Engineer: The target is lysine N-acyltransferase MbtK from Actinomycetes: MTVYTRQDPRLGAFSLRALDPVADAALLHRWVTHPKAVFWQMTDADPAAVTAEYQRIAAHPHHDAYLGLWRGTPTFLAERYDPAHVELVGRYDARPGDVGMHFLCAPTDTPVAGFTQAVITTVLAWLFADPAVRRVVVEPDVRNTAVHALNAAVGFTVVGPVALPGKTALLSTCTRERFRAATGHPEGPAA

The starting minibinder is: SEEERRELFEEFKELLRLFEEIGPTDADKKILAEQLIEGYKNEANDPELIEMMIQYAKEQGFLN

Structure prediction before any mutation:
Amino acid sequence: MTVYTRQDPRLGAFSLRALDPVADAALLHRWVTHPKAVFWQMTDADPAAVTAEYQRIAAHPHHDAYLGLWRGTPTFLAERYDPAHVELVGRYDARPGDVGMHFLCAPTDTPVAGFTQAVITTVLAWLFADPAVRRVVVEPDVRNTAVHALNAAVGFTVVGPVALPGKTALLSTCTRERFRAATGHPEGPAA
Amino acid sequence: SEEERRELFEEFKELLRLFEEIGPTDADKKILAEQLIEGYKNEANDPELIEMMIQYAKEQGFLN
Repeated sequence: MTVYTRQDPRLGAFSLRALDPVADAALLHRWVTHPKAVFWQMTDADPAAVTAEYQRIAAHPHHDAYLGLWRGTPTFLAERYDPAHVELVGRYDARPGDVGMHFLCAPTDTPVAGFTQAVITTVLAWLFADPAVRRVVVEPDVRNTAVHALNAAVGFTVVGPVALPGKTALLSTCTRERFRAATGHPEGPAA
Repeated sequence: SEEERRELFEEFKELLRLFEEIGPTDADKKILAEQLIEGYKNEANDPELIEMMIQYAKEQGFLN
């Protein structure tokens, strides 16, 4: 069941549905083990490990995963989490209304200009459609060069480094106001 | 404090070192340095530290 839809002005329809760890397992394994997904930290996982991880997330009260579709075709993975309970516990000055986010685009031999920016814009618009969300928090690996420019373009600002398992992350935050200012996204009808 | 300033400056230098190890382009270097310096500016409220960071980033080829 679709939980969110956004019409991108240039690229058209994006949507999200809850991830099905069993039915989506094969595409998840292909995406998270692809060499371009090195910063997702699952490149060595076998198919059973991928299914088990996303089953664990689906059962978790503070972590959820979603499959993203572009024009009806699965093309990205999005996650939301409560940073007061998972991943960033004790690592930063958490505020009420913070939500953590991860996303991963499917690998492609036919890249489309602006696609990844449309995906992150869709994910942020979806998160901010919940009026309880005041600030989105991300923790990208400092070495992930592509994501830093992308984050700046959609309104993230760097808070500082955080040591996490397997990476030094650049903790970054984005308020609803900064997101709208950076992208021109209206306060959404979906809210 | 001067000790806190010194610690933050060492942290900044290590982040630039870590980033440079992956072989980034000059454009990537500029983006990272600008984002880091802006973040430290907002969090530390220490203009002398920020000037030290800018100067170091220029010396290391992250900024012009």

Analyst: All structures and binding outcomes here are computed, with no measurement to confirm them.

Engineer: Tell me whether changing the binder's phenylalanine 19 to serine and proline 24 to serine affects binding.

Analyst: Predicted binding weakens greatly, with no reliable pose. Phe19 in the first helix rests against target Thr145, which Pro24 in the following loop grazes. Serines probably offer too little nonpolar surface, though neither change is isolated.

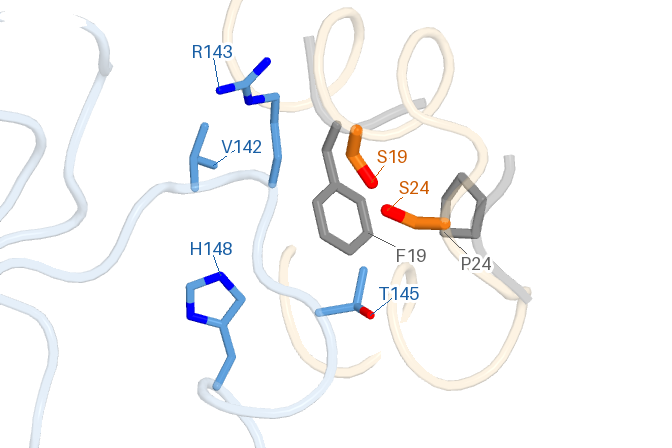
Phenylalanine 19 and proline 24 to serine, overlaid on the earlier pose near target Thr145 and His148, with old side chains gray, new ones orange and target residues blue. The close-ups each come from a single predicted structure, whose polar contacts are dashed; the description keeps to bonds found in a majority of the models.

Engineer: Would leucine 32 to tyrosine with glycine 39 to lysine give me a better binder?

Analyst: No, a far worse one is predicted, without a convincing placement. In the second helix, Leu32 meets target His148, and Gly39 skims target Val158 and Val159. Either larger, more polar replacement could be responsible.

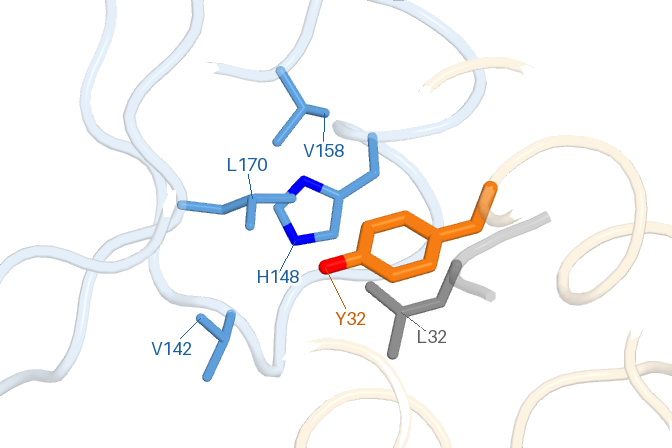
Leucine 32 to tyrosine, with target Val142, His148, Val158 and Leu170.

Engineer: With glycine 39 to alanine, does the binder become less sticky?

Analyst: No, it is predicted to become stickier, making this the current lead. The added methyl settles against target Val158 and Val159, and binder Phe19 gains contact with target His148. Alanine probably fills a small hydrophobic gap, and it also favors helices.

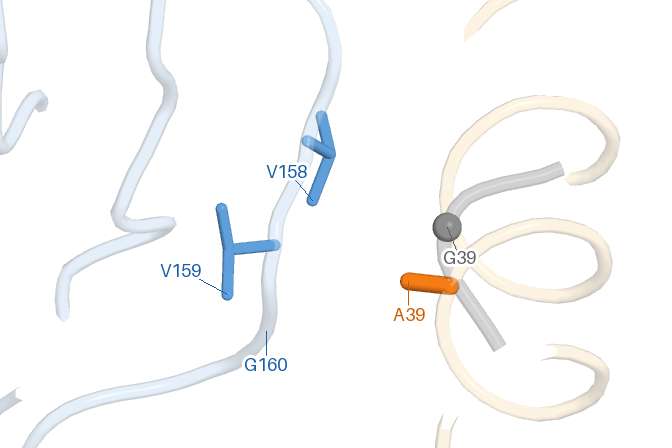
Glycine 39 to alanine, with target Val158, Val159 and Gly160.

Engineer: Rate glutamate 43 to lysine: helps, hurts, or neutral?

Analyst: It helps in the prediction and joins Ala39 in the current lead. Neither side chain at this second-helix position now touches the target consistently, so contacts don't explain the gain. Reversing a charge on this acidic binder may improve longer-range electrostatics.

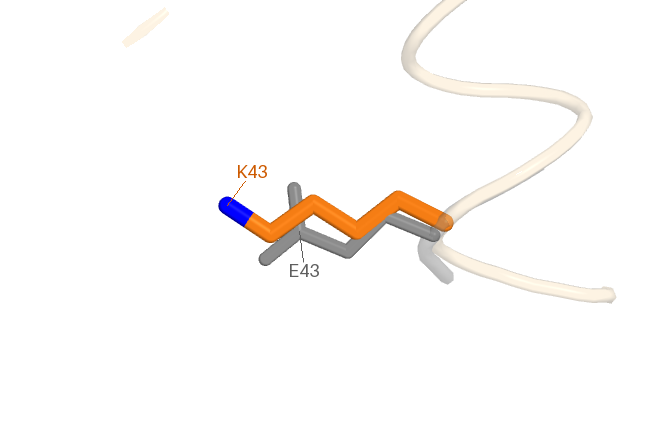
Glutamate 43 to lysine, with no target residue close enough to draw.

Engineer: Tell me if glutamate 21 to leucine compromises binding.

Analyst: Yes, predicted binding is badly compromised. Glu21 in the first helix brushes target Arg143, while leucine finds no steady partner. Binder Leu15 also replaces Phe19 against target Val142. Losing a negative charge near the arginine may be the cost.

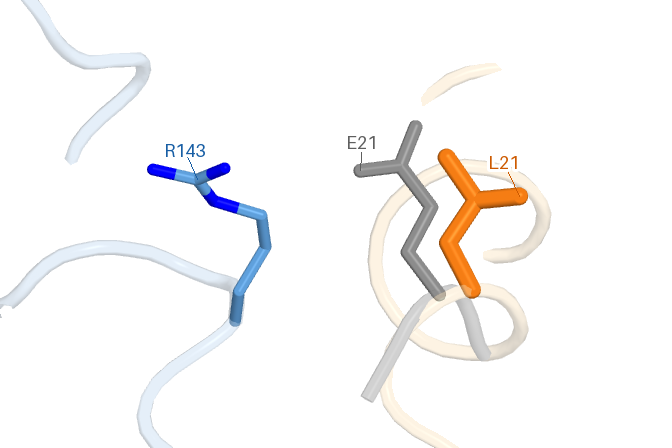
Glutamate 21 to leucine, with target Arg143.

Engineer: Does alanine 39 to leucine affect binding?

Analyst: It seems to: modelled binding weakens sharply. Ala39 sits against target Val158, whereas leucine contacts target Val159 and Gly160 instead. I infer that the space beside this strand fits a methyl but little more.

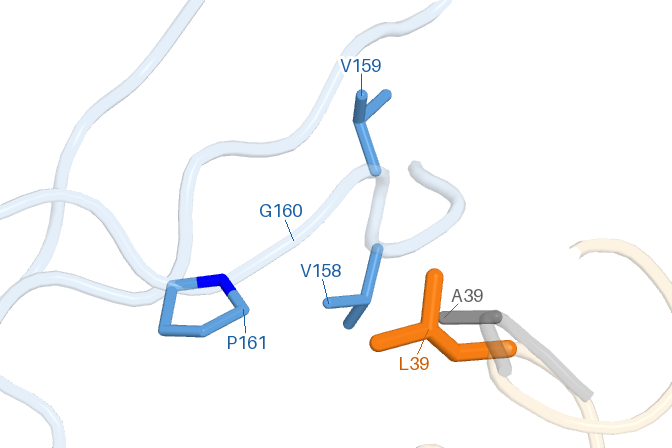
Alanine 39 to leucine, with target Val158, Val159, Gly160 and Pro161.

Engineer: Would ordering phenylalanine 19 to tyrosine improve on the current lead?

Analyst: No, expect a worse binder. Phe19 lies against target Val142, Thr145 and His148. Tyrosine hydrogen-bonds to the Val142 backbone but keeps only the Thr145 packing. Nearby contacts rearrange, with binder Leu15 and Leu18 leaving target Leu170 and Thr168, respectively. The bond apparently doesn't repay the disturbed packing.

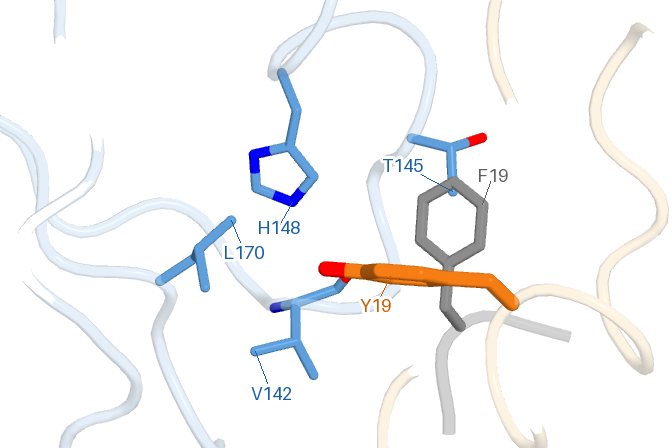
Phenylalanine 19 to tyrosine, with target Val142, Thr145, His148 and Leu170.

Engineer: Is the aspartate 28 to phenylalanine variant less sticky?

Analyst: Yes, much less by prediction, and its position becomes uncertain. Asp28, early in the second helix, lightly touches target Thr145, Ala146 and Ala149. A ring may not fit against that target helix.

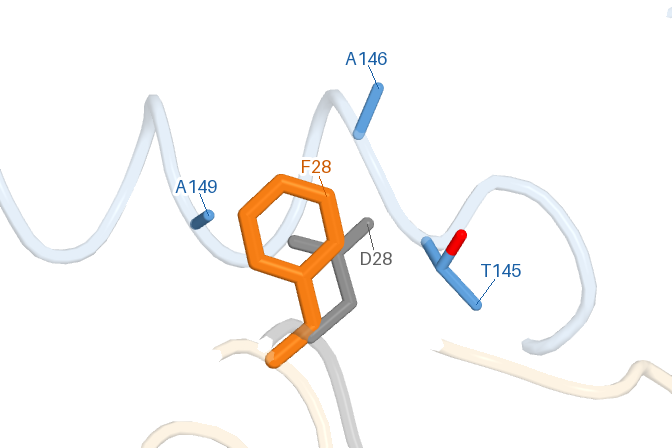
Aspartate 28 to phenylalanine, with target Thr145, Ala146 and Ala149.

Engineer: How would you rate aspartate 28 to tyrosine?

Analyst: It hurts predicted binding severely, again leaving no dependable pose. A hydroxyl doesn't rescue the ring, suggesting that aspartate's small size or its charge matters here.

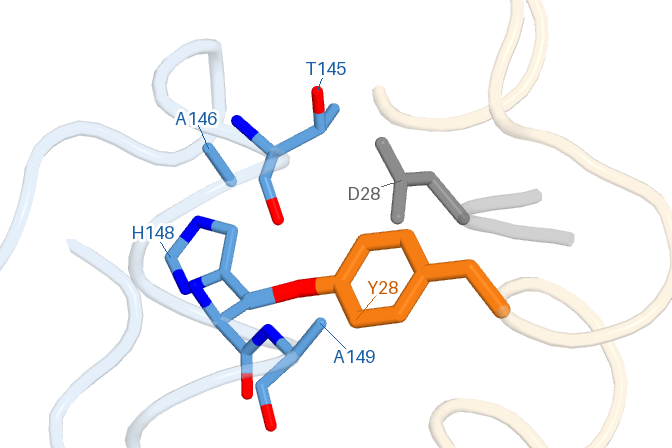
Aspartate 28 to tyrosine, with target Thr145, Ala146, His148 and Ala149.

Engineer: Does glutamate 11 to arginine compromise binding?

Analyst: Yes, heavily in the model, which cannot place the binder with confidence. Glu11 in the first helix leans on target Pro161. That contact alone doesn't explain the loss, but added positive charge evidently isn't favored everywhere.

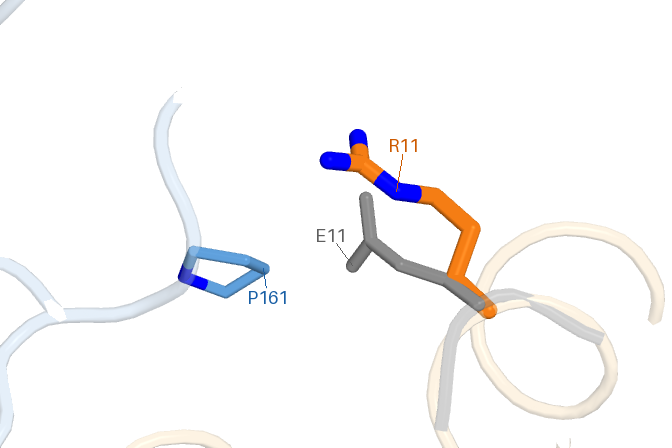
Glutamate 11 to arginine, with target Pro161.

Engineer: Tell me whether lysine 43 to glutamine affects binding.

Analyst: It appears to: predicted binding weakens. Neither residue has a stable target contact, yet binder Leu15 loses target Leu170, and binder Phe19 loses target Val142 and His148. With lysine beating both glutamate and glutamine, positive charge may help indirectly.

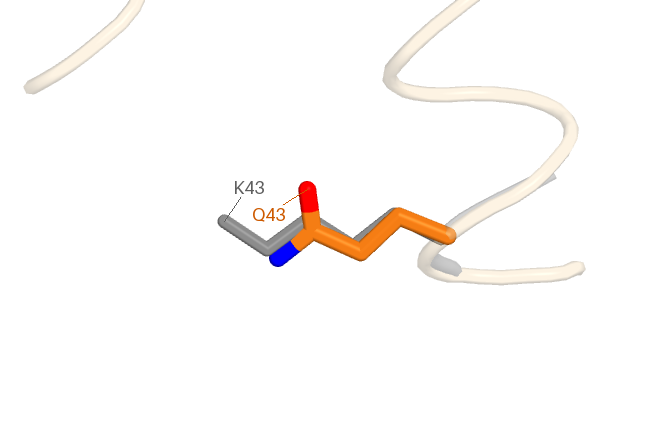
Lysine 43 to glutamine, with no target residue close enough to draw.

Engineer: Would leucine 15 to tyrosine plus alanine 39 to glycine make a better binder?

Analyst: No, the computed result is far worse, with no trustworthy pose. Leu15 in the first helix nestles against target Pro161 and Leu170, where tyrosine may be too bulky. Glycine also removes the methyl against target Val158, so the blame can't be assigned.

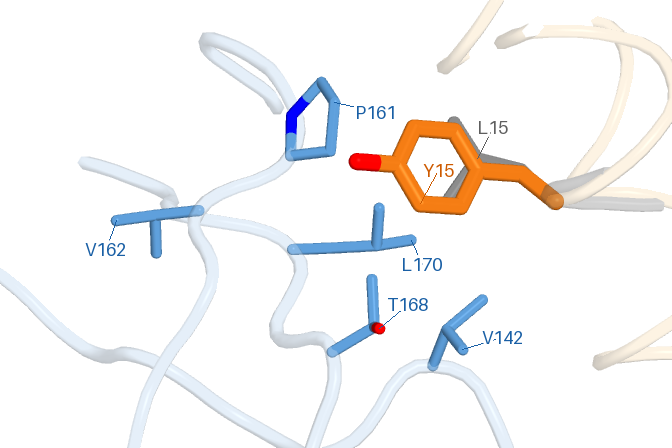
Leucine 15 to tyrosine, overlaid on the earlier pose near target Pro161, Thr168 and Leu170.

Engineer: With isoleucine 22 to glycine and leucine 32 to phenylalanine, does stickiness drop?

Analyst: No, it is predicted to rise, and both changes enter the current lead. Gly22 only grazes target Arg143 and Thr145, which isoleucine packed against. Phe32 keeps leucine's contact with target His148 and adds Val142 and Leu170, while binder Leu15, Phe19 and Leu36 each give up contact with one of that pair.

Binder Glu21 now rests on target Arg143, and binder Gln35 meets target Ala152 and hydrogen-bonds to the target's Phe156 backbone. The ring plausibly fills a hydrophobic patch, but neither change can be credited alone.

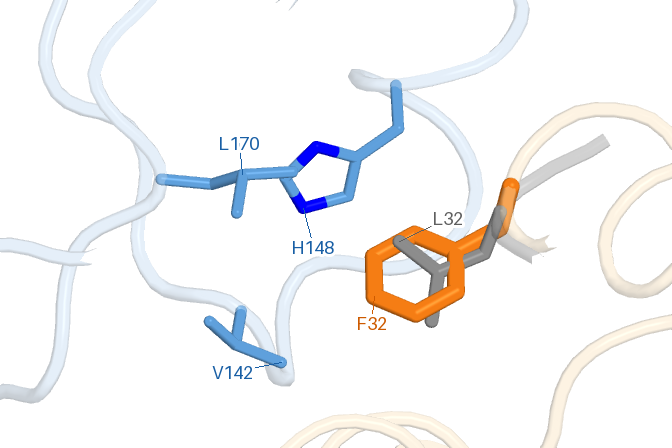
Leucine 32 to phenylalanine, with target Val142, His148 and Leu170.

Engineer: Does isoleucine 31 to valine help or hurt?

Analyst: It is about neutral in the prediction, so the current lead keeps isoleucine. Both side chains reach target Ala149 from the second helix, suggesting the extra carbon adds little.

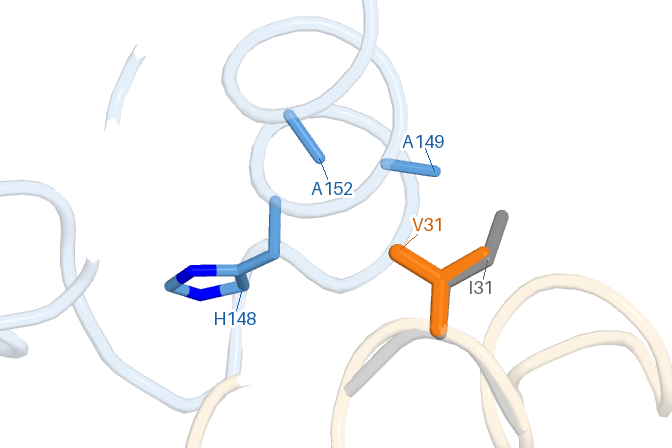
Isoleucine 31 to valine, with target His148, Ala149 and Ala152.

Engineer: Tell me if phenylalanine 19 to tryptophan compromises binding.

Analyst: Yes, modelled binding declines. Tryptophan keeps target Thr145 but loses His148, and binder Pro24 comes off target Thr145. As with tyrosine, a larger, more polar ring seems to fit less well.

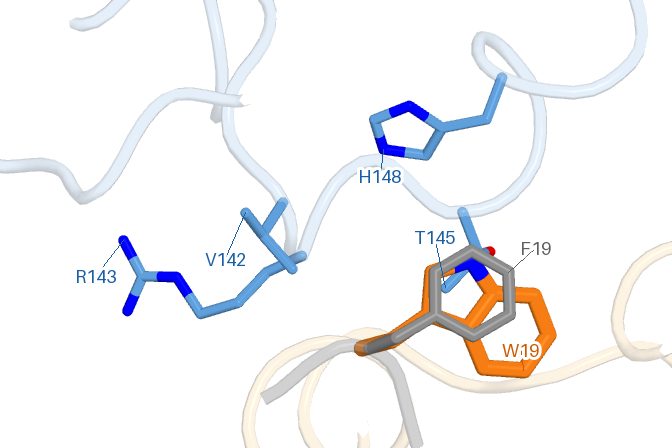
Phenylalanine 19 to tryptophan, with target Val142, Arg143, Thr145 and His148.

Engineer: Does phenylalanine 32 to arginine affect binding?

Analyst: It seems to: predicted binding falls steeply. Arginine still reaches target His148 and Leu170 but loses Val142. Binder Leu36 regains target Leu170, while binder Ile31 leaves target Ala149, and binder Gln35 loses target Ala152 and its backbone hydrogen bond. A charge probably suits this largely nonpolar patch poorly.

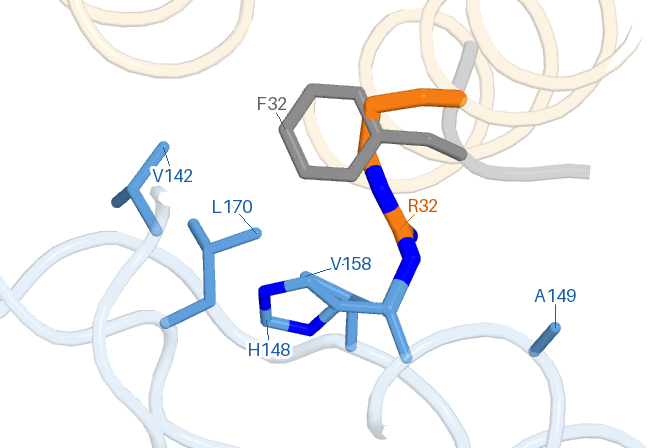
Phenylalanine 32 to arginine, with target Val142, His148, Ala149, Val158 and Leu170.

Engineer: Which design comes out best?

Analyst: The one combining Gly22, Phe32, Ala39 and Lys43, predicted to bind far better than the start, with a confidently modelled interface: SEEERRELFEEFKELLRLFEEGGPTDADKKIFAEQLIEAYKNKANDPELIEMMIQYAKEQGFLN

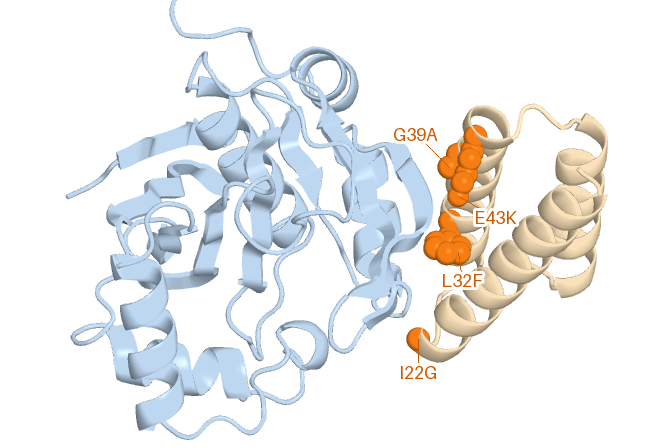
The final complex, with the target pale blue, the binder pale orange and side chains that differ from the start as orange spheres.

Engineer: What does this target want from a binder?

Analyst: The predictions favor closely fitted nonpolar side chains: binder Phe19 on target Thr145 and His148, Phe32 on target Val142, His148 and Leu170, and a small Ala39 on target Val158. Binder Leu15 and Leu18 cover target Pro161, Val142 and Thr168, and either isoleucine or valine serves at 31.

Among the binder's polar residues, they favor Glu11 by target Pro161, Glu21 by target Arg143, Asp28 and Lys43, while Gln35 supplies a modelled hydrogen bond to the target backbone. They disfavor larger rings at 19, aromatics at 28, leucine at 21 or 39, and arginine at 11 or 32.